Designing a minibinder against a bacterial DUF7832 domain

The site on this bacterial DUF7832 domain-containing protein poses a problem of mixed chemistry: aspartates and glutamates lie close beside aromatic and aliphatic side chains. A binder must cover the nonpolar surface without stripping water from charges that then have no partner. Ours is a 69-residue minibinder that meets the site with two helices.

Target sequence: MKYDDIKWHLNDEFPQDLDSKRTLTHMGIFMGWVIDMKLEGEILKENFYKELQKFRERKITGADFLELCSDCKLVSEDLNTEANEFAKDYYDSGQYFDDYVEYSDDNFLTIFHEPNTWEKYESIKRVITERYEEWKNN

Starting binder: SPLREFKRALRAEIREVSLPQLAEIDGRKAAARARGGRSDRRLVRELTELRGDVKATFALLLTLVHRIQ

Co-folded model of the target and the binder:
């Protein structure tokens, strides 16, 4: 199953002043949360353990990770079983994207203008974690 | 703010429109997989592409809602 893809965001309305890698920011933040929670899939553990470690050391962003390891996509093979159940209810439903927009700066023209910083990552990670805990307890 | 609340409500409505469409696509894919014919495998690929198009369209709509002043 494919949860997200860079190509879905690269249309005629994509801001011409932005690098196309900006489409990966929200996807990469979710993947970063997966990696920090140790919810990554076995394919990533077996084939991309160095990149997983680089992310945990904050040497690469989640967007970098998806570019290097997942062909600029977020797919079910990137996640373990539990994370896939969560992502079906939270990511594929559009609720994650809605939360990402909700916590985006209103002064930016698009959500793709949000900077891909560790401060932004930590902010959104708190939101994802809260949703995950709510989901687990339901 | 009233504008933020309006945007939140509009994004929620856009999501609600998309969910039945995704569920129907997923149901048709599951049925085609269960049949397992050659034309059914082609149908699964086409429905997968359509699912991506639906996702891309609704993502764009949510991005445009963000732009409302």
């Amino acid at each position: 199953m494919k949860y997200d893809d860079i190509k879905w965001h690269l249309n005629d309305e994509f801001p011409q002043d932005l690098d196309s890698k900006r489409t990966l920011t929200h996807m990469g933040i979710f993947m970063g949360w997966v990696i920090d929670m140790k919810l990554e899939g076995e394919i990533l553990k077996e084939n991309f353990y160095k990149e997983l470690q680089k992310f945990r050391e904050r040497k690469i962003t989640g967007a970098d990770f998806l570019e290097l390891c997942s062909d600029c996509k977020l797919v079910s093979e990137d996640l373990n079983t539990e994370a896939n159940e969560f992502a079906k209810d939270y990511y594929d439903s559009g609720q994650y994207f809605d939360d990402y927009v909700e916590y985006s700066d209103d002064n930016f023209l698009t959500i793709f203008h949000e900077p891909n910083t560790w401060e932004k990552y930590e902010s959104i990670k708190r939101v994802i974690t809260e949703r995950y805990e709510e989901w687990k307890n339901n | 703010s009233p504008l933020r609340e309006f945007k939140r409500a509009l994004r929620a409505e856009i999501r609600e429109v998309s969910l039945p469409q995704l569920a129907e696509i997923d149901g048709r894919k599951a049925a085609a997989r269960a049949r397992g014919g050659r034309s059914d495998r082609r149908l699964v690929r086409e429905l997968t592409e359509l699912r991506g198009d639906v996702k891309a369209t609704f993502a764009l709509l949510l991005t445009l809602v963000h732009r409302i002043q």

All structures and outcomes here come from computed models of the complex, and none is measured. Each mutant is built on and compared with the reference, the best design so far, which is initially the starting binder.

1. The swap A59L replaces a small residue on binder helix 2 that only grazes the target's H9 and F97. With it, the complex is predicted to be about as stable as before, so the reference stays. L59 packs against target F97 and I111, but the binder shifts, and its R4 and R11 lose some contacts. The gains and losses may simply cancel.

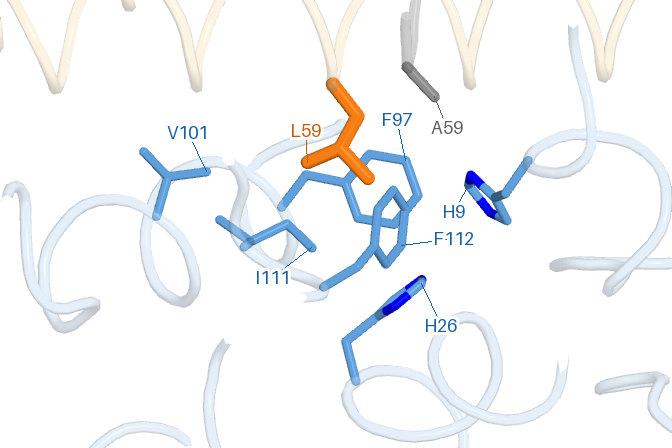
A59L near target H9, F97 and I111, with the old side chain gray, the new one orange and target residues blue. Only one of the repeated predictions is pictured each time, with dashes for its possible hydrogen bonds; only those that persist from model to model count as bonds in the text.

2. K55M changes a helix 2 lysine that lies against target W8, forms a salt bridge with D92 and hydrogen-bonds to the D92 backbone. Predicted recognition of the target is far poorer. M55 turns to target G94 and F97 instead. Methionine is long and flexible like lysine but has no charged tip, which probably explains why it cannot hold the original position.

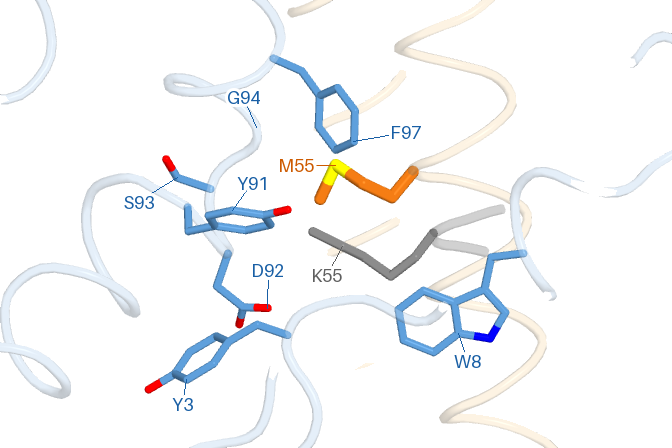
K55M with target W8, D92, G94 and F97.

3. This mutant combines R11W, L19F and L62K. In the reference, R11 on helix 1 pairs with target D98 and E102 and packs on V101, while L19 touches S93 and L62 touches F97. The swaps make modelled binding far worse, and no reliable pose emerges. Removing a charge from the acidic patch and adding one beside an aromatic ring are both plausible causes, but they cannot be separated here.

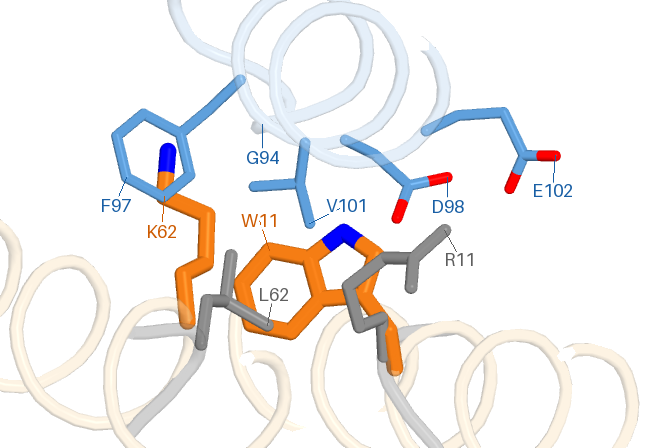
R11W and L62K, laid onto the earlier design's pose, with target F97, D98, V101 and E102.

4. A59N and H66F both fall on helix 2. A59 has little contact with the target, while H66 packs on T110 and I111 and hydrogen-bonds to the backbone of F108. The pair is expected to raise affinity, and this mutant becomes the reference. N59 rests on target H9 and F97. F66 gives up the hydrogen bond but reaches V101, S104 and D106 as well as T110 and I111. A larger, nonpolar ring may fit this surface better, although the credit belongs to the pair.

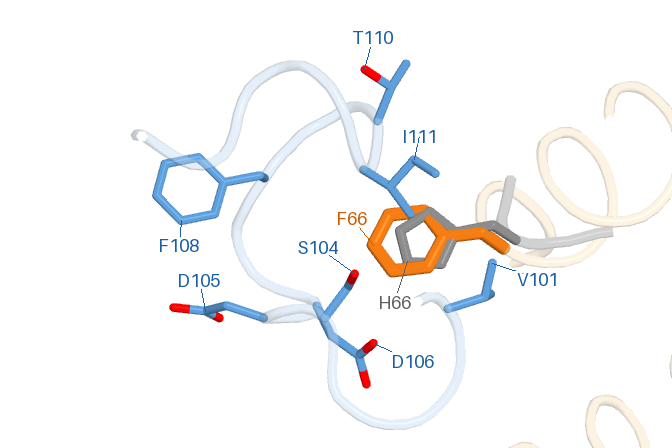
H66F with target V101, S104, D106, F108, T110 and I111.

5. Next come K55R, A56L and R67G. Binder K55 and A56 both lie against target W8, K55 also pairs with D92, and R67 now touches T110. The mutant is expected to fall far short of the reference. Its placement is too uncertain for contacts to be read. Although arginine keeps the charge, larger side chains might crowd W8, and glycine might loosen the end of the helix.

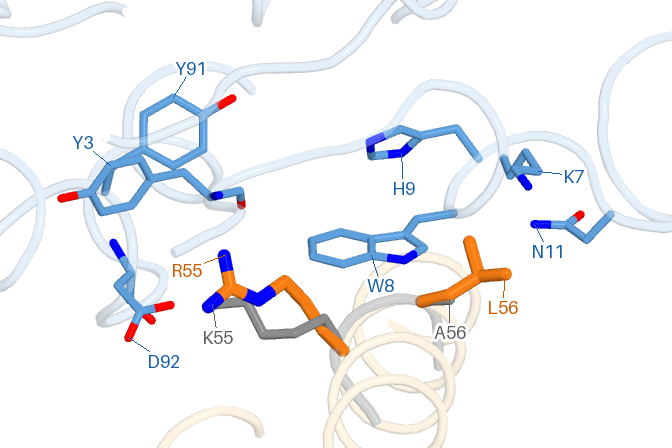
K55R and A56L, laid onto the earlier design's pose, with target W8, H9 and D92.

6. The swaps are R11K, L22E and L60I. Binder R11 bridges target D98 and E102, L22 just brushes D92, and L60 packs on N11 and E13. With these in place, predicted binding is much weaker, and the model finds no convincing arrangement. Lysine lacks arginine's broad hydrogen-bonding head, and E22 could bring a like charge near D92. Either might contribute, as might the changed branching at 60.

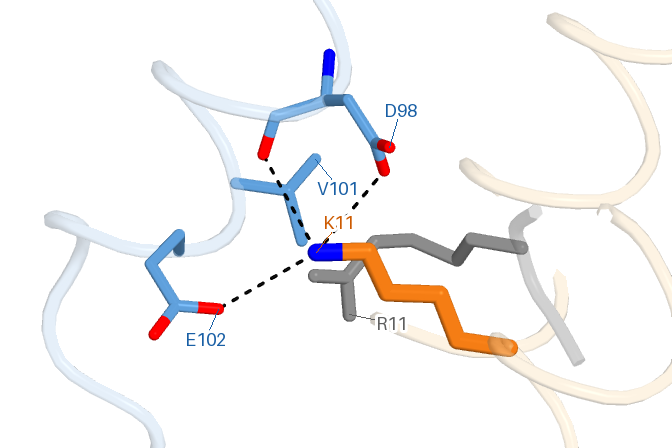
R11K with target D98, V101 and E102.

7. L22G, K55Q and L62M alter the binder's light touch on D92, its lysine at W8 and D92, and its leucine on F97 and D98. The complex is predicted to be less stable. G22 makes no lasting contact, and M62 keeps the leucine's partners. Q55 still lies on target W8 but no longer bonds to D92. That loss is a likely contributor, though glycine may also destabilize helix 1.

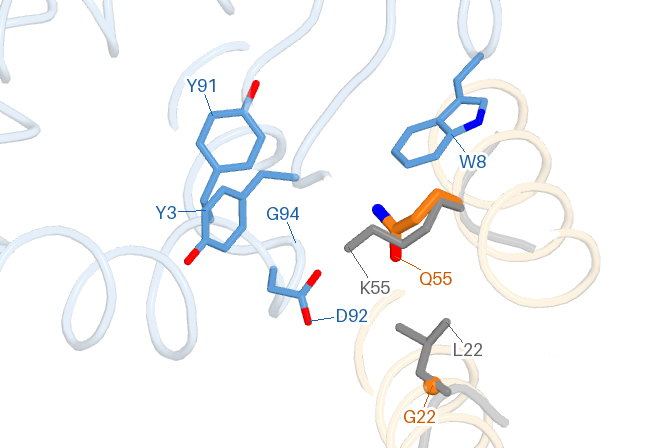
K55Q and L22G with target W8 and D92.

8. This mutant carries R51Q, A56S and F66I. Binder R51 forms a salt bridge with target D92, A56 touches W8, and F66 spreads over the surface from V101 to I111. Computed recognition is far poorer, with no dependable pose. A lost charge, a more polar neighbor for W8 and the loss of the ring are all possible reasons.

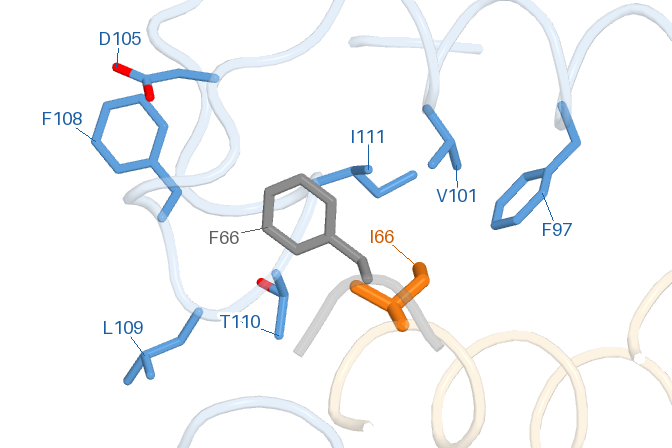
F66I with target V101, T110 and I111.

9. R8S, K55I and L60Q replace binder residues that engage target E102, W8 and D92, and N11 and E13, respectively. Together they make modelled binding far worse. S8 has no steady partner, I55 keeps only W8, and Q60 hydrogen-bonds to N11 in place of the leucine's packing. The new bond probably cannot repay the salt bridges lost at E102 and D92.

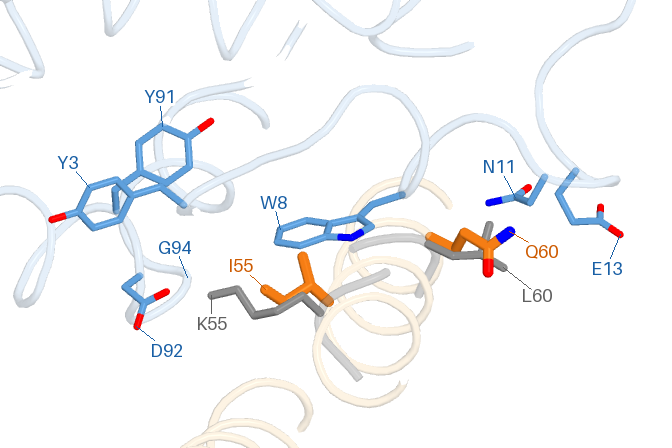
K55I and L60Q with target W8, N11, E13 and D92.

10. Now consider R8Q, L19F and F66Y. Binder R8 pairs with target E102, L19 rests on S93, and F66 covers the patch around V101 and I111. The combination is expected to lower affinity sharply. No trustworthy structure is available to explain why. Losing the R8 charge could matter, as could added bulk at 19 or a hydroxyl at 66.

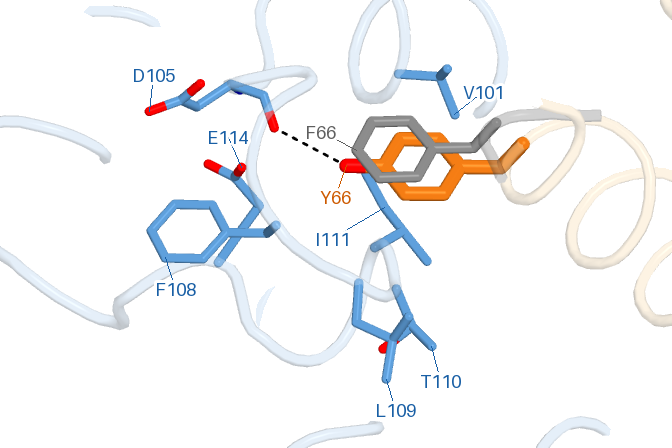
F66Y with target V101, T110 and I111.

11. S18Y and R67M change a helix 1 serine with no steady target contact and the arginine that touches T110. The mutant is expected to roughly equal the reference, which is retained. Y18 finds no steady partner in this model, and M67 takes over the packing on target T110. Position 67 therefore seems not to need its charge in this setting.

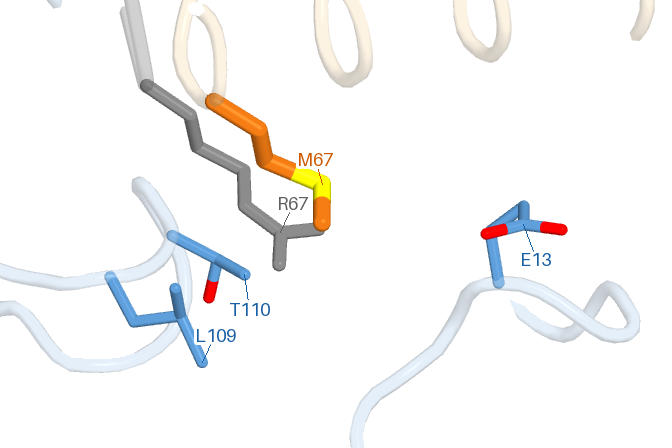
R67M with target E13, L109 and T110.

12. L60F changes the helix 2 leucine that packs on target N11 and E13. With it in place, predicted binding is stronger, and the mutant becomes the reference. F60 keeps the same partners, while binder F58 gains contact with target G94 and F97, and F66 with D105. The flat ring may cover the loop more fully and help seat the helix. Because the swap is made alone, the gain can be assigned to it.

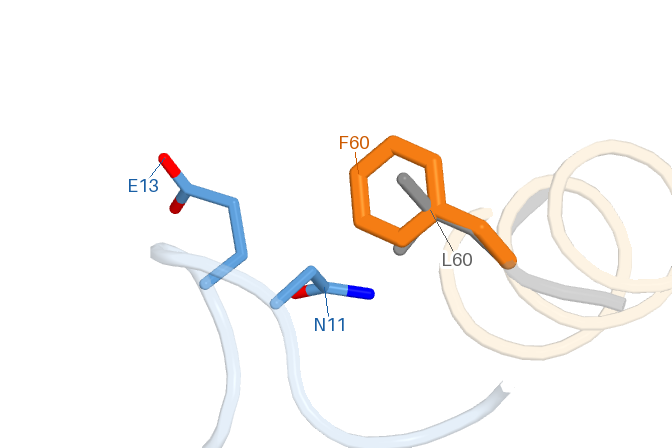
L60F with target N11 and E13.

13. R11H replaces the arginine that packs on target D98, V101 and E102 and pairs with both acids. The complex is predicted to be far less stable, and the binder has no well-defined placement. Histidine is shorter and mostly neutral at physiological pH, so it probably cannot span or neutralize these carboxylates. This single swap shows how much the model depends on R11.

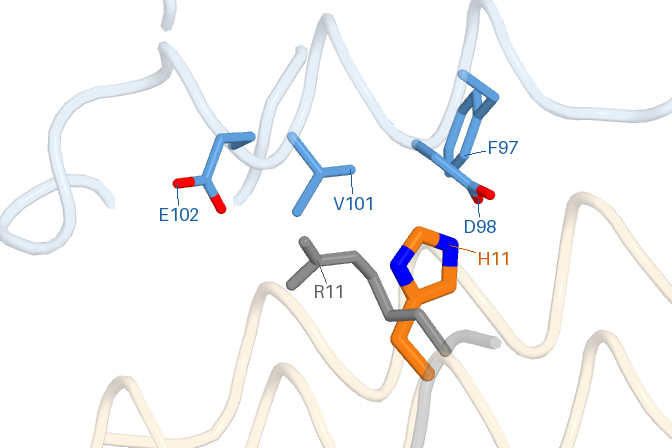
R11H with target D98, V101 and E102.

14. R4N and R11K both affect helix 1. R4 bonds to the side chain and backbone of target E102, and R11 bridges D98 and E102. Predicted recognition is far poorer, again without a credible pose. Both mutants containing K11 fare badly, which suggests that charge alone may not replace arginine's shape. Each includes other swaps, however, so the inference is tentative.

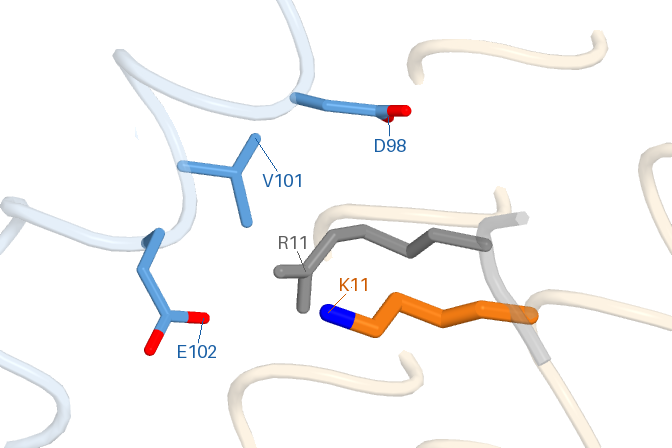
R11K with target D98, V101 and E102.

15. This mutant combines S18Y, P20A and N59A. Binder S18 and P20 have no regular target partners, while N59 lies on H9 and F97. The swaps improve modelled binding, and all are carried into the new reference. Y18 now packs on target S93 and hydrogen-bonds to the D92 backbone, a bond that K55 gives up. A59 keeps F97, and A20 stays clear of the target. Since Y18 found no partner in mutant 11, removing the proline may let helix 1 present it better, but no swap is isolated here.

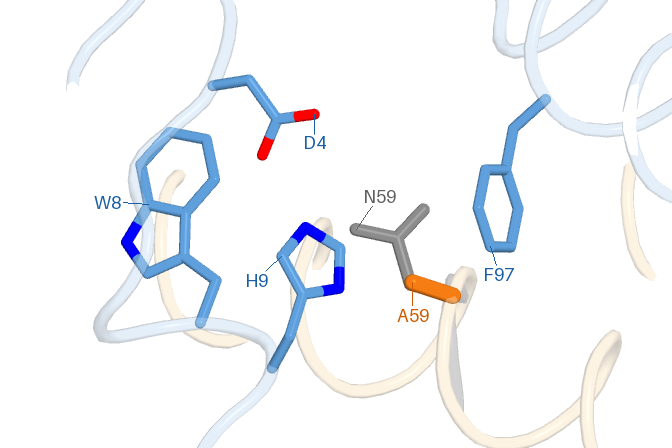
N59A with target W8, H9 and F97.

16. L62D replaces the helix 2 leucine lying on target F97 and D98. It is expected to lower affinity. D62 still touches F97 but puts a negative charge near D98, and the neighboring binder T63 loses its packing on F97 and I111. Charge repulsion and the cost of burying a carboxylate are the likely reasons.

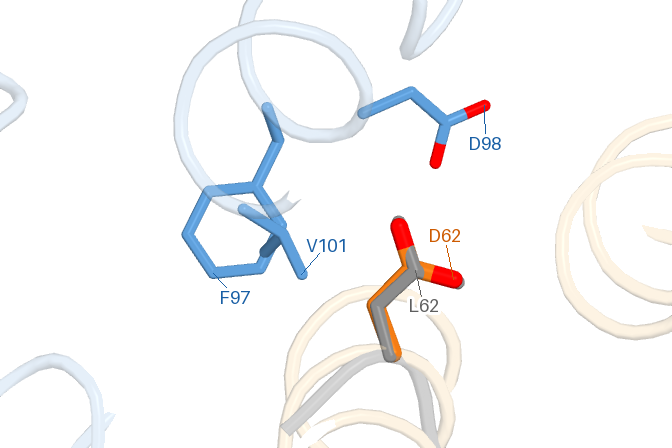
L62D with target F97, D98 and V101.

17. The swaps are L19D, R51K and R67V. Binder L19 rests on target S93, R51 pairs with D92, and R67 by now only skims L109 and T110. The mutant is expected to fall far short of the reference, and its pose is unresolved. An aspartate near acidic D92 or a shorter cation at 51 could be responsible, but no contacts are available to decide.

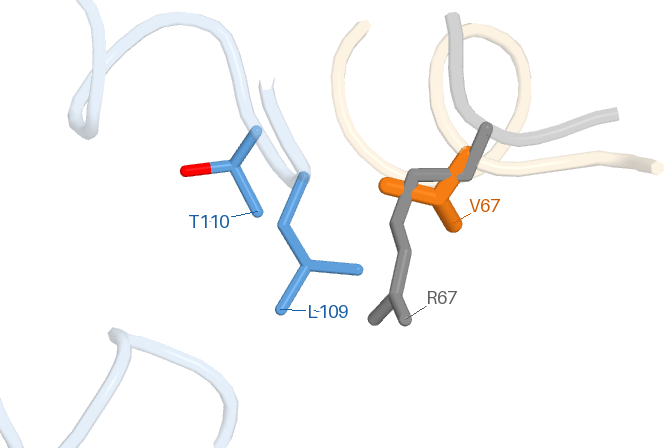
R67V with target L109 and T110.

The best design overall is mutant 15, which is predicted to bind far better than the start and has a confidently modelled interface. It carries S18Y, P20A, L60F and H66F, with position 59 back to alanine.

Final binder: SPLREFKRALRAEIREVYLAQLAEIDGRKAAARARGGRSDRRLVRELTELRGDVKATFAFLLTLVFRIQ

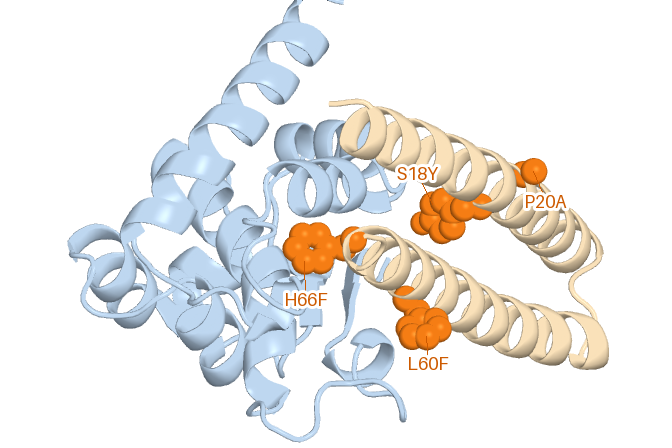
The whole final complex, with the target pale blue, the binder pale orange and side chains that differ from the start as orange spheres.

What does this target want? The predictions favor positive side chains facing its acids: binder R4, R8 and R11 at E102, R11 also at D98, and R51 and K55 at D92. Single swaps support arginine at 11 and lysine at 55, where the lysine also lies against W8. Evidence for the other charges comes from combined swaps.

Around these charges, the models favor aromatic cover: F60 on target N11 and E13 and, with less direct evidence, F66 over V101, T110 and I111 and Y18 at D92 and S93. Binder A59, L62 and T63 pack on target F97, and A56 on W8. Position 59 tolerates some variation, and 67 appears to accept methionine. The predictions argue against neutralizing 11 or 55, assuming that lysine and arginine are interchangeable, and placing an acid at 62 beside the target's D98.